# Side-chain swaps in a minibinder against a Streptomyces cupin

The surface covered by the binder comprised strands and loops near the target's N-terminus and a helix near its C-terminus, with hydrophobic side chains bordered by polar and charged ones. The target was the Cupin 2 conserved barrel domain-containing protein of *Streptomyces mangrovisoli*, and the binder was a three-helix protein of 64 residues. All structures and effects on binding were computed, and none was tested experimentally.

Target sequence: MPKVSKLTASRVQQFGPVTDRREDMDGYTVEFVSFAADADLDGPLQALPGGQCPCPHWGYVFAGHVRFVFDDHEEVYETGDAFYTPPGHRPYVDAGTELLQFSPTEQLAELEQAIAKWMSQQQDG

Starting binder: SLYEELQQAGDDFAEAVENGASKKEIKRLRKRMLRAMKKSYDNGDARAVFGAAIYYAYIMKKLN

In silico complex, binder last:
């Protein structure tokens, strides 16, 4: 039976201020993400209709603040909050944030594909 | 590994921007990072693209 923890994961990746620890569990991708700097996905999300993430998330904030912006409102979650974000959001994460997130693996893969498309478009600049 | 290549490409690009390298060198390193991201995605490591894309956006904001 798979599990993931903040310090032990089958896959750990660090890119500058972002550290991600992931495991796939029964159709969900479970990840612990740490942000040493402010972060967002505004660039990559331009490859999607409305510039919005189509993937829902269920999560918990161990430290910091995350803001999810929707068409008509926003939600801020902070240390100690468990949360659900439906599709149609843009995330903004403050430096120092550490969170846990569950996402349906298939829907997350769709977002990954959009990011790869956006990256390919950047090469043409 | 592809992960380590992409990580290094990002770090080299970030360092160049931080240190005020020439426009030519910054452009070269930016394209190198983008090529490394594509290579990781094309070889089945789509998950590396999330963290790398966030890092790329972070570096680009510092450049501007």

Each mutant carried one or more swaps in the binder and was compared with the reference, the best design so far, from which it was made.

## The edges and middle of the interface

The K61R swap was predicted to be neutral for affinity and was not kept. On helix 3, arginine preserved lysine's salt bridge to target D40 and added a hydrogen bond to the backbone of target D38. Either positive side chain appeared to suit this acidic loop.

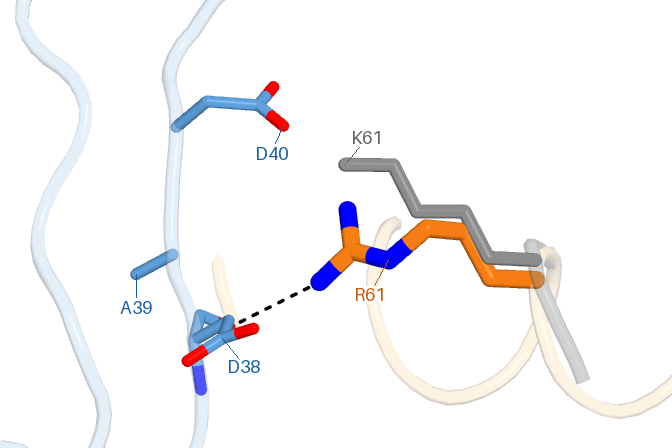
K61R is shown with the old side chain in gray, the new one in orange, and target D38, A39 and D40 in blue. Here and below, any dashes link polar atoms that lie close in one sampled model; a bond that most other predictions lack is treated as absent in the text.

The Q7L/L34W/Y55E mutant was classified as reducing predicted affinity. On helix 1, L7 still touched target F15 but lacked glutamine's hydrogen bond to the target Q14 backbone. On helix 2, W34 lost target M119, and on helix 3, E55 lost target P17. These losses may have outweighed new polar contacts elsewhere, although no single swap could be blamed.

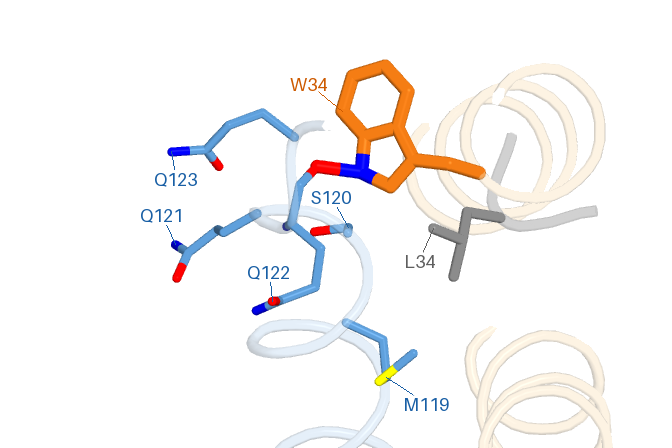
L34W is shown beside target residues M119 to Q123.

With Y58W, binding was expected to stay level with the reference, which was retained. Both rings lay against target P17 and A37, so the larger one found no additional partner from this helix 3 position.

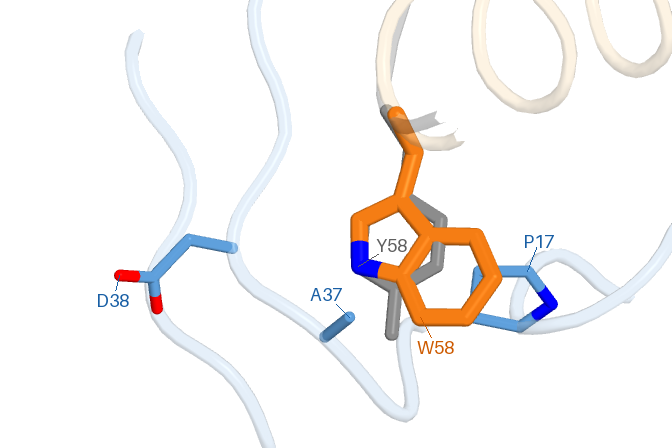
Y58W is shown with target P17, A37 and D38.

Together, Y41V, D45Y and G51M were neutral for modelled affinity and were not carried forward. Where glycine had made little contact, M51 on helix 3 packed against target F15, V18 and D20. However, Y45 in the preceding loop gave up a salt bridge to target R11 and a hydrogen bond to target Q13, while V41 on helix 2 lost target Q113. Gains and losses may have cancelled.

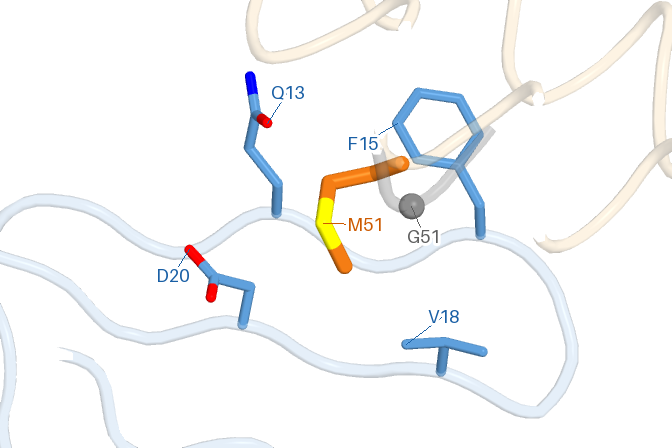
G51M is shown with target Q13, F15, V18 and D20.

The K61F mutant was classed as strongly affinity-reducing in the predictions. It could not be placed reliably on the target, so its contacts were unknown. Phenylalanine could not supply the salt bridge that lysine and arginine had made to target D40, which suggested that the charge mattered.

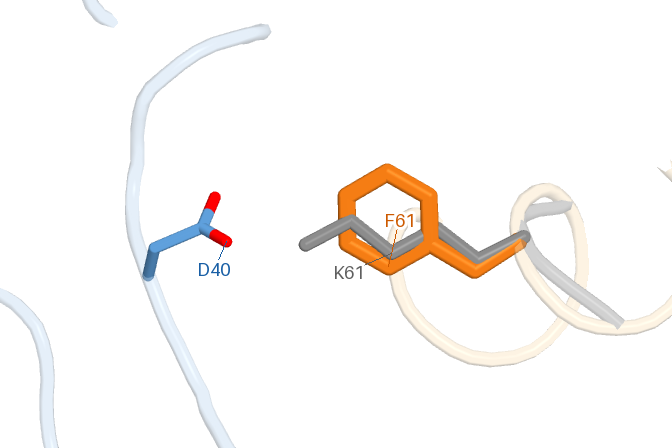
K61F is overlaid on the earlier design's pose beside target D40.

With Q7E, A46D and I54F, binding was expected to fall far below the reference, and no dependable bound arrangement emerged. Previously, binder Q7 had hydrogen-bonded to target Q14, while on helix 3, A46 had grazed target E112 and I54 had rested on target V18 and L41. Repulsion between the new aspartate and target E112, or crowding by the phenylalanine, might have contributed.

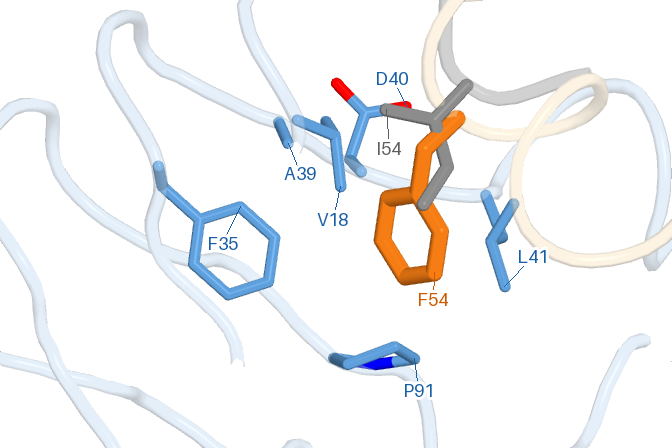
I54F is shown among target V18, F35, L41 and P91.

## Helices 2 and 3 against the target's helices and strands

The Y41E swap enhanced predicted affinity, and this mutant became the reference. Tyrosine had contacted target Q113 and A116, whereas glutamate lay along A116, K117 and S120 of the same target helix. An acidic side chain plausibly suited the neighbourhood of target K117, although no salt bridge was seen. Other contacts shifted too: binder K38 gained target S120, and binder L34 lost its packing on target M119 and Q122.

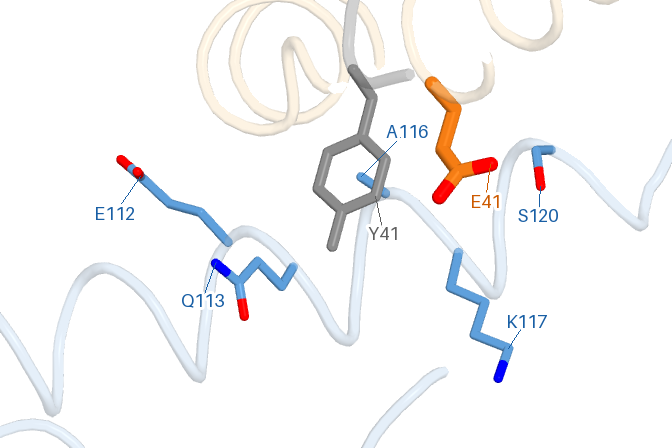
Y41E is shown with target Q113, A116, K117 and S120.

The A48V/V49T/I54L mutant was classified as greatly reducing modelled affinity. These helix 3 positions kept their respective target partners, F15, A116 and L41. Binder L54 also reached target P44, while binder A53 lost that contact and binder R47 lost a hydrogen bond to the target D20 backbone. The altered side-chain shapes may have unsettled the helix, but the contacts did not explain so large a drop.

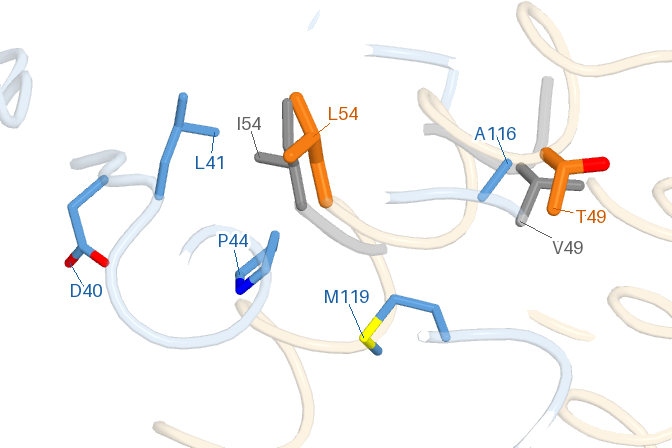
I54L and V49T are shown with target L41, P44, A116 and M119.

With A46N, R47Y and I54V, binding was expected to increase, and all three swaps entered the reference. Binder R47 had formed a salt bridge with target D20 but sat close to the like charges of target R11 and R22. Tyrosine packed against both arginines and hydrogen-bonded to the side chain and backbone of target D20. Binder N46 added target A116 to its contacts with E112 and Q113, and V54 kept target L41. Relief of charge repulsion was a plausible reason, though no swap was isolated.

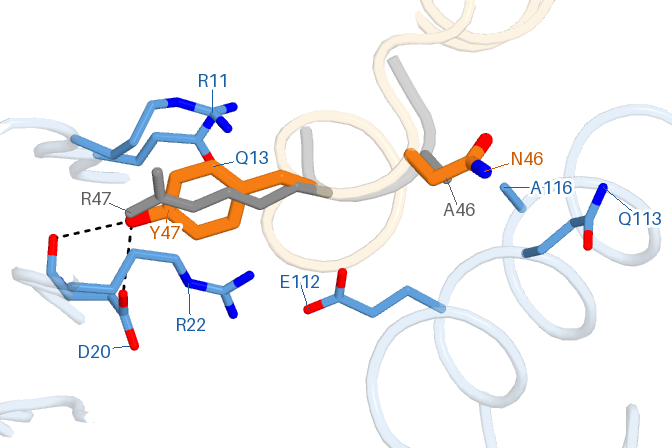
R47Y and A46N are shown with target R11, D20, R22, E112, Q113 and A116.

The R35K, V49A and V54L swaps jointly reduced predicted affinity. Position 35 on helix 2 still only brushed target Q123, and positions 49 and 54 kept target A116 and L41. Nearby, however, binder N46 lost target A116 and binder F50 lost target L41, hinting at an indirect cost to packing along helix 3.

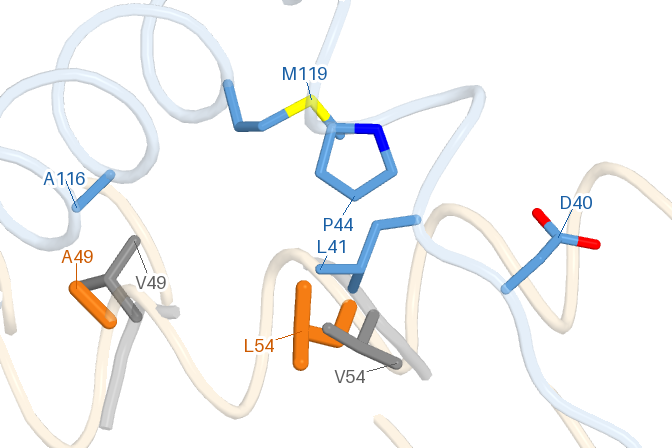
V54L and V49A are shown with target L41, P44, A116 and M119.

The A57F mutant was classified as affinity-enhancing in the models and became the reference. Alanine on helix 3 had scarcely reached target G43 and P44, whereas phenylalanine packed against both and against target W118 and M119. The ring probably filled a largely nonpolar space between two target helices, outweighing the lost contact between binder V54 and target L41.

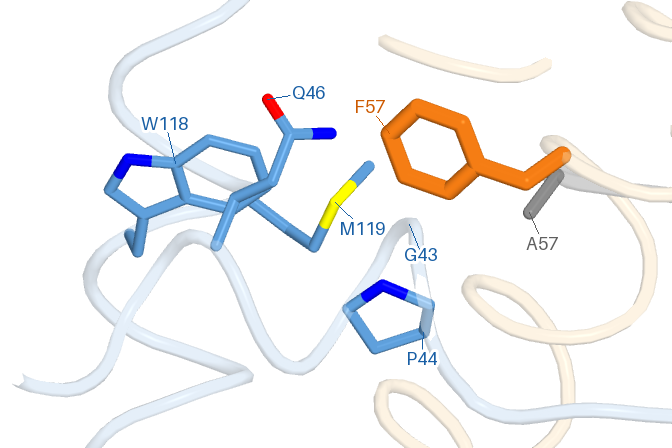
A57F is shown with target G43, P44, Q46, W118 and M119.

## The polar borders and neighbouring packing positions

With K38Y, N46F and K61Q, binding was expected to decrease sharply. Position 38 on helix 2 moved from target Q123 to S120, F46 kept target Q113 but lost E112 and A116, and Q61 made no stable target contact. Loss of the salt bridge to target D40 echoed K61F, although the other swaps may have shared the cost.

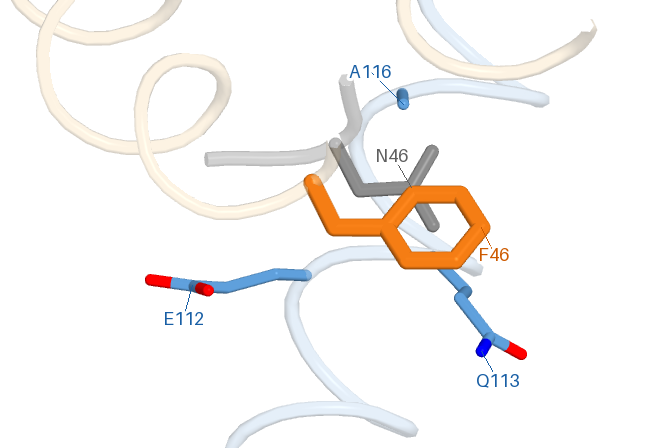
N46F is shown with target E112, Q113 and A116.

The Y47S, A53F and F57Y swaps greatly reduced computed affinity and left the binder's placement uncertain. Serine was probably too short to span target R11, Q13, D20 and R22 as tyrosine had. Binder A53 and F57 had both contacted target P44 and M119, where an extra ring and a hydroxyl may have fitted poorly.

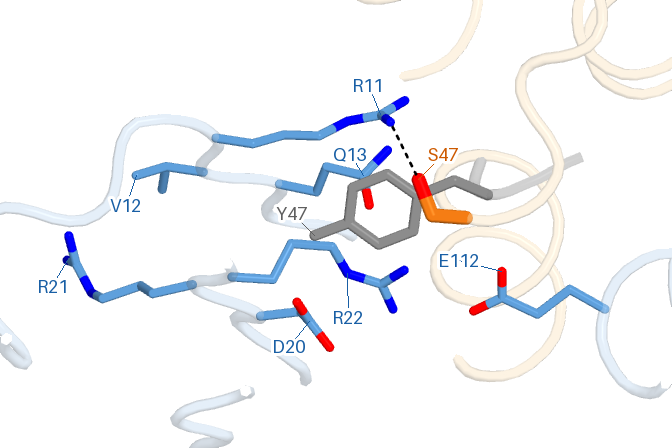
Y47S is shown with target R11, Q13, D20 and R22.

The N46E/Y47F/A52I mutant was classed as strongly reducing predicted affinity and also lacked a reliable pose. Glutamate may have been repelled by target E112, and isoleucine may have crowded target F15, against which A52 on helix 3 had rested. Phenylalanine lacked tyrosine's hydroxyl for bonding to target D20, but this mutant could not show whether that mattered.

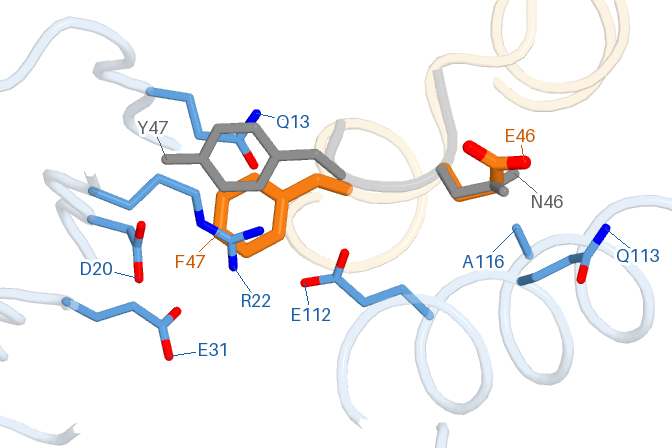
Y47F and N46E are overlaid on the earlier design's pose with target Q13, D20, R22, E112, Q113 and A116.

With L34N alone, binding was expected to drop steeply, and the modelled complex was too uncertain to interpret. In the reference, binder L34 had contacted target Q123 only through a backbone hydrogen bond, so the contacts did not explain the result. Leucine may have supported helix 2 or its packing, as asparagine is more polar and a poorer helix former.

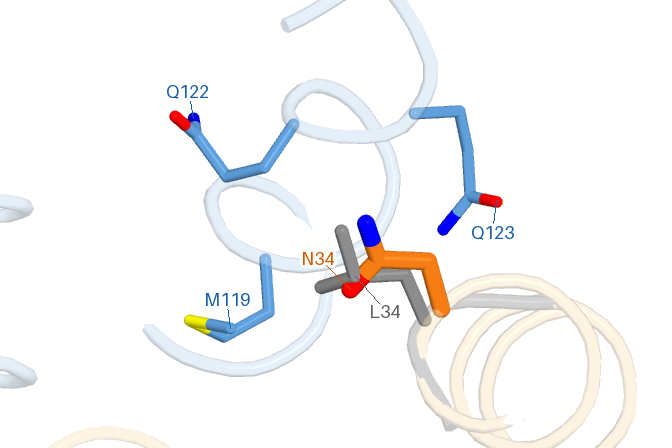
L34N is overlaid on the earlier design's pose with target M119, Q122 and Q123.

The Y47M swap was neutral for predicted affinity, and tyrosine was retained. Methionine covered the same target residues, R11, Q13, D20 and R22, without the hydrogen bonds. Packing by a sizeable, uncharged side chain therefore seemed more important here than hydrogen bonding.

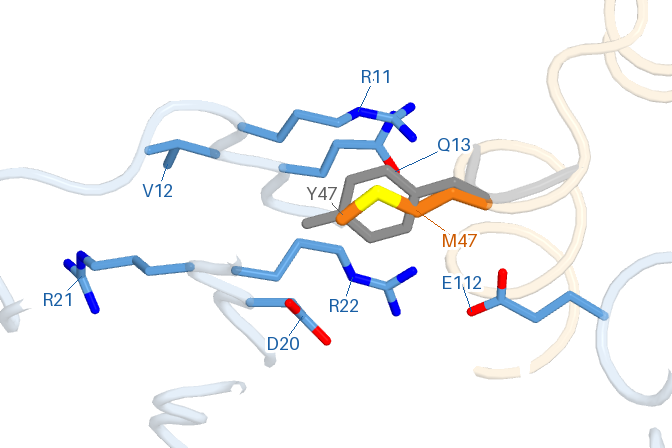
Y47M is shown with target R11, Q13, D20 and R22.

## The interface as a whole

The best design carried Y41E, A46N, R47Y, I54V and A57F, and was predicted to bind far better than the starting binder.

Final binder: SLYEELQQAGDDFAEAVENGASKKEIKRLRKRMLRAMKKSEDNGDNYAVFGAAVYYFYIMKKLN

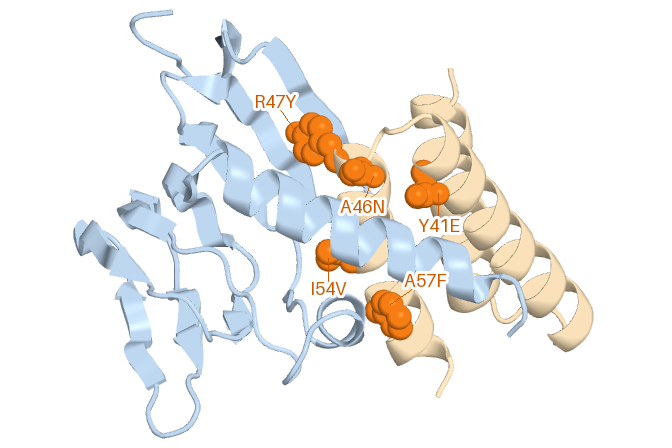
The final complex is shown with the target in pale blue, the binder in pale orange, and side chains that differ from the start as orange spheres.

Helix 3 carried most of the modelled interface. Binder A48, A52 and Y55 joined Y3, L6 and Q7 of helix 1 around target F15, while binder F50 contacted target L41, E112 and I115. The clearest preferences in the predictions came from single swaps in the binder: glutamate at 41 along the target's C-terminal helix, phenylalanine at 57 between target P44 and W118, lysine or arginine at 61 opposite target D40, and leucine over asparagine at 34. Tyrosine and methionine served similarly at 47, as did tyrosine and tryptophan at 58.

Less certainly, because the swaps came in groups, the predictions favored asparagine at binder position 46, valine or isoleucine at 54, and alanine at 48, 52 and 53. They disfavored combinations that put an acidic residue near target E112, enlarged those closely packed alanines, placed leucine or phenylalanine at 54, or removed the positive charge facing target D40.